The target is a site-specific integrase from Gammaproteobacteria.

Target sequence: MHPDSAENPFSDKSIKMRNYIILLLGLDMGLRRSEMLLIKVSDIQWHSRQLSVVNLEDENMDPRTMAPQFKTHERVLVMSDDLYEAISQYESKLRYRYIQTGSSQARNHPFLLVAHRRNEGQPLSIKALDGIFPRVGKVAPELAHIHPHILRHDSVYTMLESMNEELEKLTPEDRATQVQKTLTWMFGWSPNSNMPSLYGAKFWKEEADKAMTKRAEKFKVIRERVETAIYKGYIK

Starting nanobody, numbered sequentially along the chain: QVQLVESGGGLVQAGGSLRLSCAASGFFIGTATQAWYRQAPGKEREWVAAIFGGNARIKYADSVKGRFTISRDNAKNTVYLQMNSLKPEDTAVYYCYVQSYNKYWGQGTQVTVSA

Co-folded model of the target and the binder:
């Protein structure tokens, strides 16, 4: 069967895993779409399970007509176990799959995320990445609001929640300092960014009761439904 | 192992032409991206042109557009840079570069353009 056929199980499997990685990069790592599209295989530190979030050494060496632009600060982040395993499976096998070309186009460039249907093996386009989320919304209408920006936004709140117990041990001044340092590092904001204090203020105002437990459980359900839709072939 | 060998450099008068060659051994260049970089004395290395793997898309630095042409010959495993209408500011060591997973650099060839 032609590799571009809707009946090709390998192309669907590769698309499913790639799209799952994109979801986790947004949810677990808080990356912007341009940061995701600029990940190189060499940015993955396999031994330490770390991901370097960096720009190209030479922006001229991006073959894409609309090249993604790196607008945040460079950083190194620890990958979740799920993300590490997904990237490992994708990079070792699914990224390089081909049926009719006799060679993998993915070996012609360093970018991790590649096209698996049209332009097989070429770096994934901004347009293709942006197209993933509306397809999720068609399959699961309660997820229709999910966008890369929303994933990053939710990632900030999840980080604040995970820090909550350690922050409660600190003085108010030390809390603000720790939140500023941690969020600017994770999300690539400048050291003087107001975004950590804005999220912090909203987070503490919303922490009045057990609403975070309910929202965390709802967020887990949404994540599982998107994962199921991606793996069940509802999203290409 | 993998080697990139540049040739075709030399001294030329302004307005003249040179053709640089980069012969590759140890791998097939038709599936990789090739580029030319150059470095003038006391300056940072600068990108000149690239021919990308797959669809063979070509890009040029603004300073060389219309004067330089990158090409490759897969049968000879060689990439070329045809340099026309040369200017004194084109004087540099020109480096062949190949990128796939690994990055490979040639040793460089001197191009000198006299006024």

Every structure and effect on binding here is a computed estimate, presumably a reasonable one, and none has been measured.

## Candidate 1

What does R57I, in the binder's CDR2, do to binding?

Result: Predicted binding is reduced. Binder Arg57 hydrogen-bonds to the backbone of target Pro63, which an isoleucine side chain cannot do, and the variant has no reliable placement. The starting design remains the baseline.

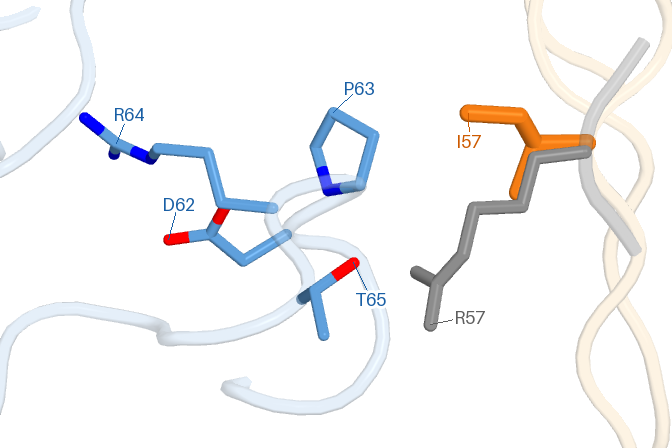
R57I, with the old side chain gray, the new one orange, and target Asp62, Pro63, Arg64 and Thr65 blue. Dashes in these pictures mark polar contacts in a single prediction; the text goes by what most predictions agree on, which may be fewer bonds.

## Candidate 2

How does the binder fare with Y97G in CDR3?

Result: It is expected to be a much weaker binder. Its Tyr97 rests against target Met61, and with glycine no convincing complex emerges. Removing the side chain probably leaves a gap beside the methionine.

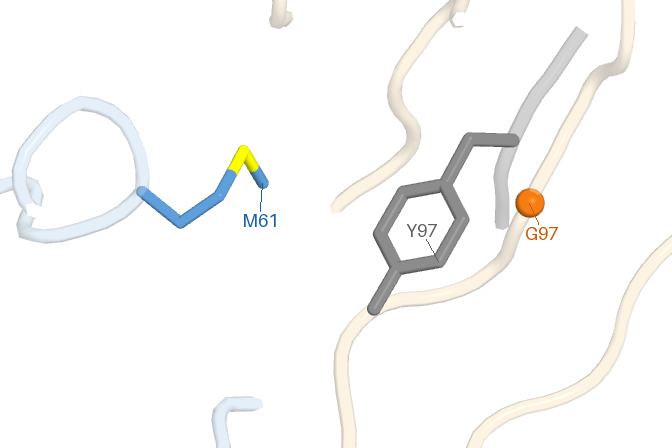
Y97G beside target Met61.

## Candidate 3

What follows from Y101G, also in CDR3?

Result: Predicted affinity is lower. Binder Tyr101 lies against target Val41 and Tyr96 and hydrogen-bonds to Arg95 and Tyr96. Glycine has no side chain to cover this patch, which may be why the binder's position becomes uncertain.

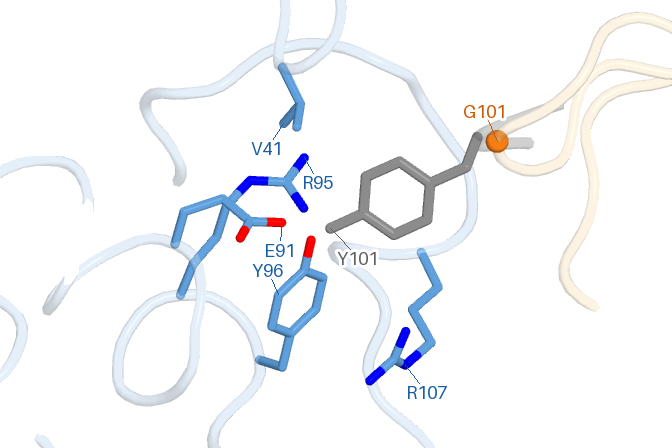
Y101G with target Val41, Arg95 and Tyr96.

## Candidate 4

How does R57P in CDR2 compare with the baseline?

Result: It is predicted to weaken binding. Proline cannot reproduce the hydrogen bond from binder Arg57 to the backbone of target Pro63, and no dependable binding mode appears. As with isoleucine, losing the long hydrogen-bond donor is a plausible cause.

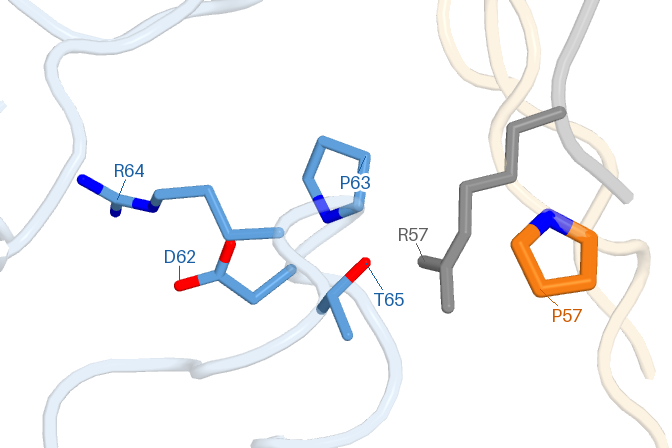
R57P near target Asp62, Pro63, Arg64 and Thr65.

## Candidate 5

What happens when G54N adds a side chain to CDR2?

Result: Predicted binding is essentially unchanged. Binder Gly54 only grazes target Gln105, Asn108 and Gln122, and asparagine finds no consistent partner. Binder Ala50 gains contact with target Met61 without evident benefit, and the replacement is not kept.

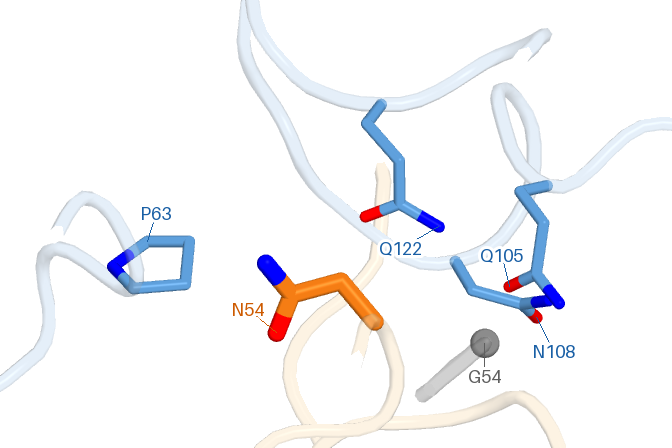
G54N with target Pro63, Gln105, Asn108 and Gln122.

## Candidate 6

What is the effect of K103G in CDR3?

Result: The modelled interface deteriorates sharply. Binder Lys103 forms a salt bridge with target Glu57. Glycine removes the charge and leaves the binder without a clear placement, suggesting that this pairing helps anchor the loop.

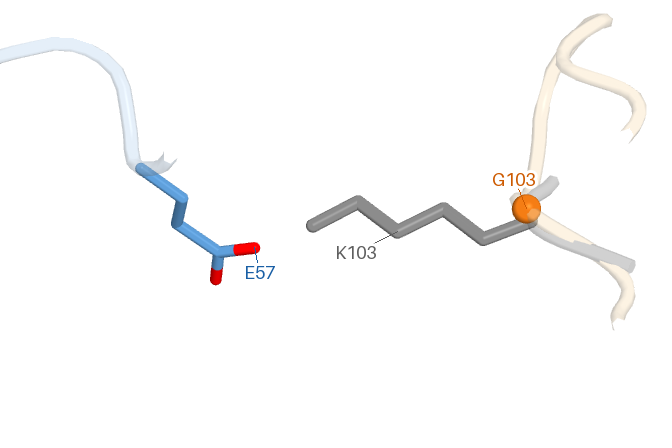
K103G beside target Glu57.

## Candidate 7

How does Y97R in CDR3 affect binding?

Result: It is predicted to strengthen binding greatly. Like tyrosine, binder Arg97 contacts target Met61, but it adds a salt bridge to Glu57. Arginine seems to suit both neighbours, offering a hydrocarbon stem to the methionine and a positive tip to the acid.

Elsewhere, binder Trp47 loses contact with target Met61, and binder Lys59 exchanges its hydrogen bonds to the backbone of target Asn60 and Asp62 for one to the Asn60 side chain. Y97R is carried forward as the new baseline.

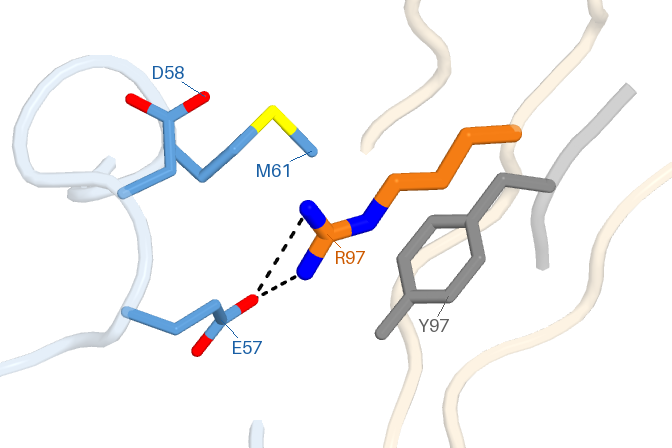
Y97R with target Glu57, Asp58 and Met61.

## Candidate 8

What does adding T33I in CDR1 do?

Result: Predicted affinity falls. In this baseline, binder Thr33 only brushes target Met61, whereas isoleucine sits against it. The added nonpolar contact does not explain the decline.

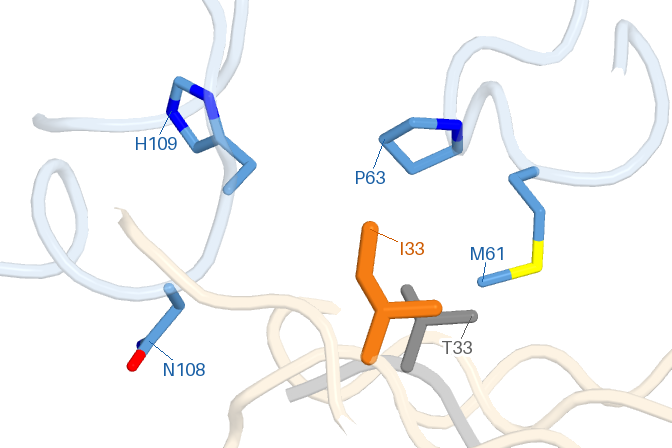
T33I among target Met61, Pro63, Asn108 and His109.

## Candidate 9

How does the design respond to F52M in CDR2?

Result: Predicted binding is greatly reduced. Binder Phe52 lies along target Met61, Asp62 and Pro63. With methionine the nanobody docks differently, and the new side chain meets target Glu57 instead. The rigid ring may help set the binder's orientation.

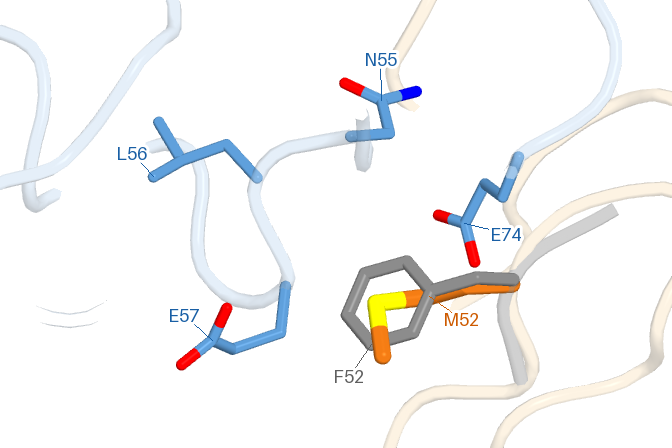
F52M with target Asn55, Leu56, Glu57 and Glu74.

## Candidate 10

What about F52L at the same position?

Result: Predicted affinity is much lower. Leucine retains the contacts of binder Phe52 with target Met61 and Pro63 but loses Asp62. A branched side chain apparently covers this loop less well than a flat ring, although both are hydrophobic.

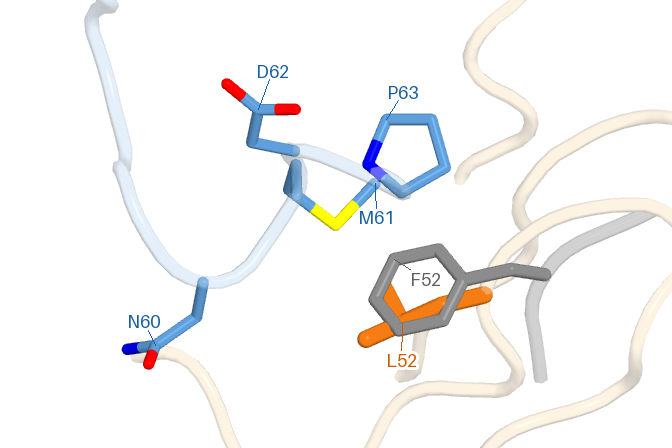
F52L beside target Asn60, Met61, Asp62 and Pro63.

## Candidate 11

What comes of placing a positive charge in CDR3 with S100R?

Result: The variant is expected to bind far more weakly. Binder Ser100 sits against target Asn108, while the arginine version cannot be placed with confidence. There may be too little room for so long a side chain.

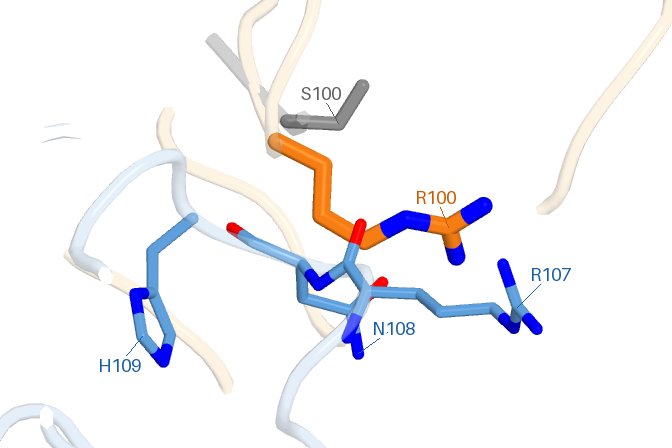
S100R near target Arg107, Asn108 and His109.

## Candidate 12

How does F52W, which enlarges an aromatic side chain in CDR2, turn out?

Result: The modelled interface deteriorates severely. Binder Phe52 fits against target Met61, Asp62 and Pro63, but tryptophan yields no trustworthy arrangement. Taken with methionine and leucine, this suggests that both the size and the shape of phenylalanine matter.

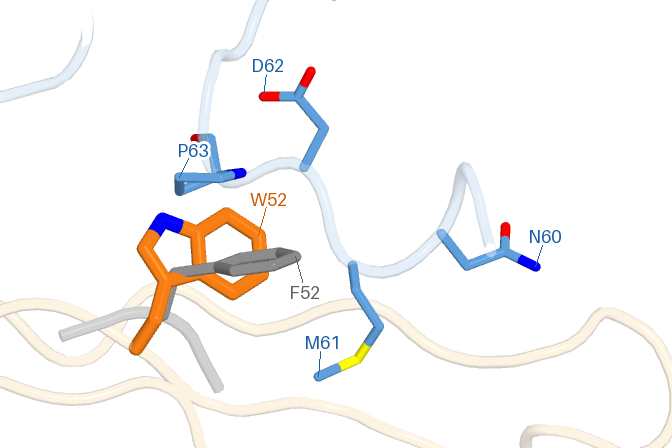
F52W with target Asn60, Met61, Asp62 and Pro63.

## Candidate 13

What does Q99L in CDR3 change?

Result: It is predicted to weaken binding greatly. Binder Gln99 makes only glancing contact with target Met61, Asn108 and Pro110, yet leucine leaves the complex poorly defined. Such light contacts do not account for so large an effect.

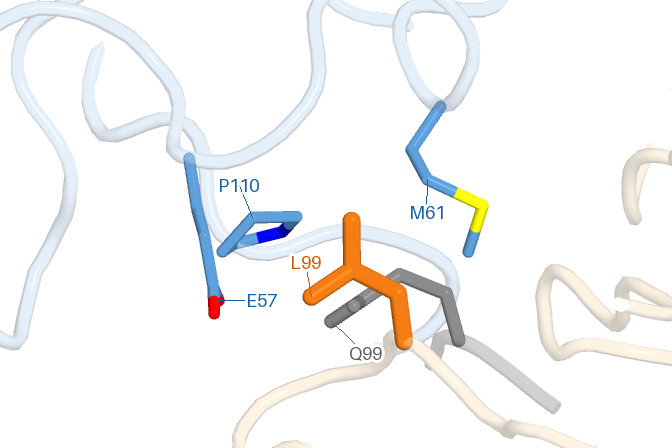
Q99L with target Glu57, Met61 and Pro110.

## Candidate 14

How does the binder fare with Y101I in CDR3?

Result: Predicted binding is improved. In the baseline, binder Tyr101 contacts target Val41 and shares a backbone-to-backbone hydrogen bond with Arg107. Isoleucine gives up that bond but nestles against both Val41 and Tyr96. Given the decline with glycine, this patch seems to favor nonpolar bulk without needing a ring or hydroxyl.

Binder Lys59 also loses its hydrogen bond to target Asn60, and binder Ser100 its close contact with target Asn108. Y101I is kept, making the baseline Y97R+Y101I.

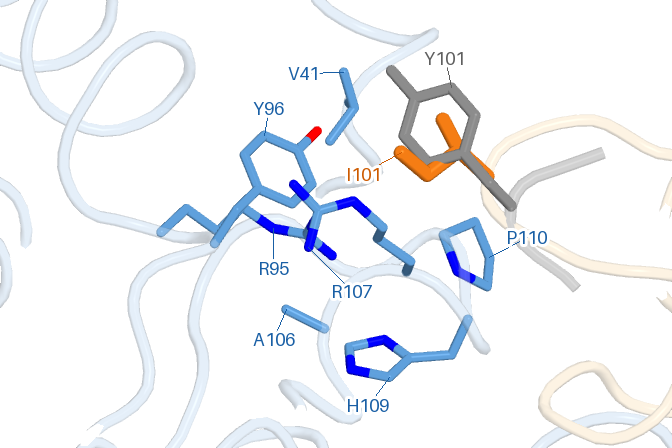
Y101I among target Val41, Arg95, Tyr96 and Arg107.

## Candidate 15

What is the effect of T33M in CDR1?

Result: A weaker binder is expected. Binder Thr33 skims target Met61 and Asn108, whereas methionine presses against Met61, Pro63 and His109. Binder Lys59 also gains a hydrogen bond to the backbone of target Asp62, and binder Ser100 again meets target Asn108. As with T33I, the extra contacts leave the decline unexplained.

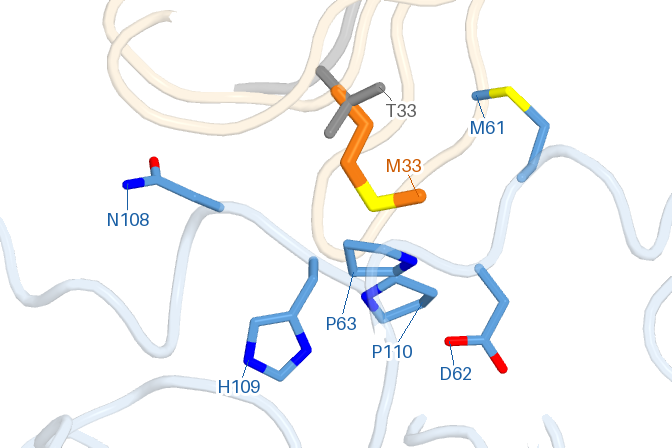
T33M with target Met61, Pro63, Asn108 and His109.

## Candidate 16

How does S100I in CDR3 compare with the baseline?

Result: Predicted affinity drops steeply. Binder Ser100 lightly touches the target stretch from Arg107 to Pro110, and isoleucine makes firmer contact with Asn108. However, neighbouring binder Ile101 loses target Val41 and gains Arg107. Bulk at position 100 may push the loop out of place, which would also fit S100R.

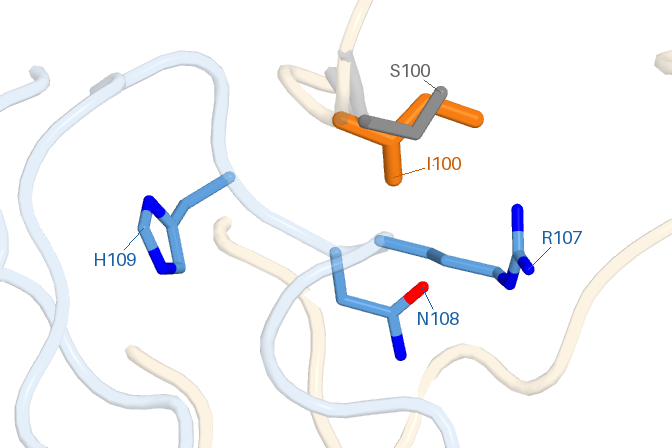
S100I beside target Arg107, Asn108 and His109.

## Candidate 17

What happens with R97M in CDR3?

Result: Predicted binding is reduced. Methionine loses the salt bridge from binder Arg97 to target Glu57 and scarcely reaches Met61. Binder Trp47 and Ala50 now contact target Met61, and binder Arg57 hydrogen-bonds to the backbone of target Arg64, but these gains apparently do not compensate. The baseline keeps Arg97.

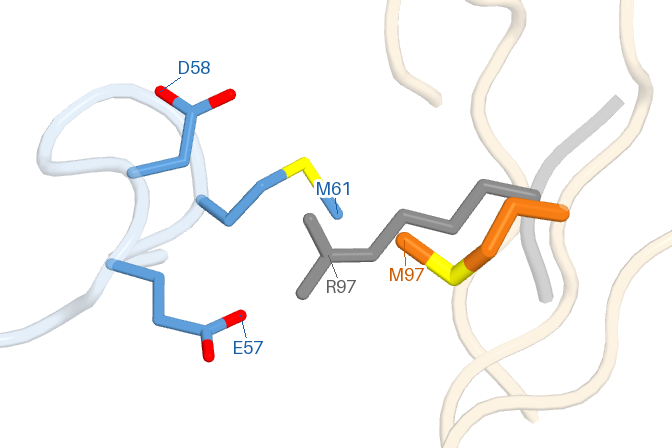
R97M with target Glu57, Asp58 and Met61.

## The resulting design

The best design overall is Y97R+Y101I. It is expected to be a much stronger binder than the starting nanobody, and its interface is predicted with moderate confidence.

Final sequence: QVQLVESGGGLVQAGGSLRLSCAASGFFIGTATQAWYRQAPGKEREWVAAIFGGNARIKYADSVKGRFTISRDNAKNTVYLQMNSLKPEDTAVYYCRVQSINKYWGQGTQVTVSA

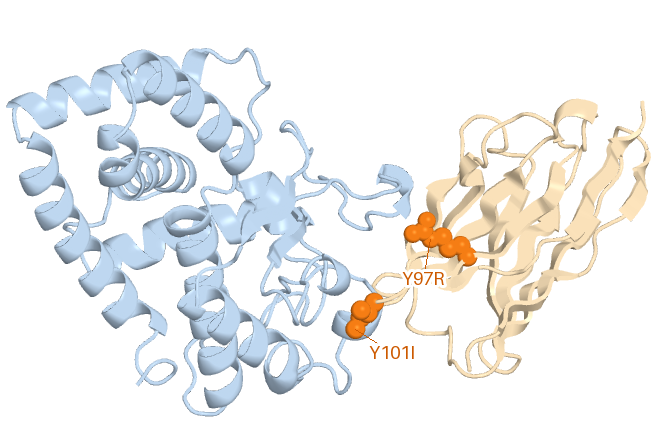
The whole final complex, with the target pale blue, the binder pale orange, and the Y97R+Y101I side chains as orange spheres.

## What this target wants

The predictions favor a binder that grips the target stretch from Glu57 to Pro63. Positive side chains at binder positions 97 and 103 pair with target Glu57, and arginine at 97 also lies against Met61. Binder position 52 does best with phenylalanine across target Met61 to Pro63, and position 57 with arginine bonding to the target backbone. Binder Ala35, Tyr37, Trp47 and Lys59 also contact this stretch, though no replacement tests them.

At a second patch, target Val41 and Tyr96, the predictions favor a nonpolar side chain at binder position 101, with isoleucine ahead of tyrosine.

They disfavor glycine at binder positions 97, 101 and 103, isoleucine or proline at 57, and methionine, leucine or tryptophan at 52. They also favor keeping binder Thr33 and Ser100 small and retaining Gln99 over leucine: a lightly engaged residue is not necessarily free to change, and more contact does not always raise predicted affinity.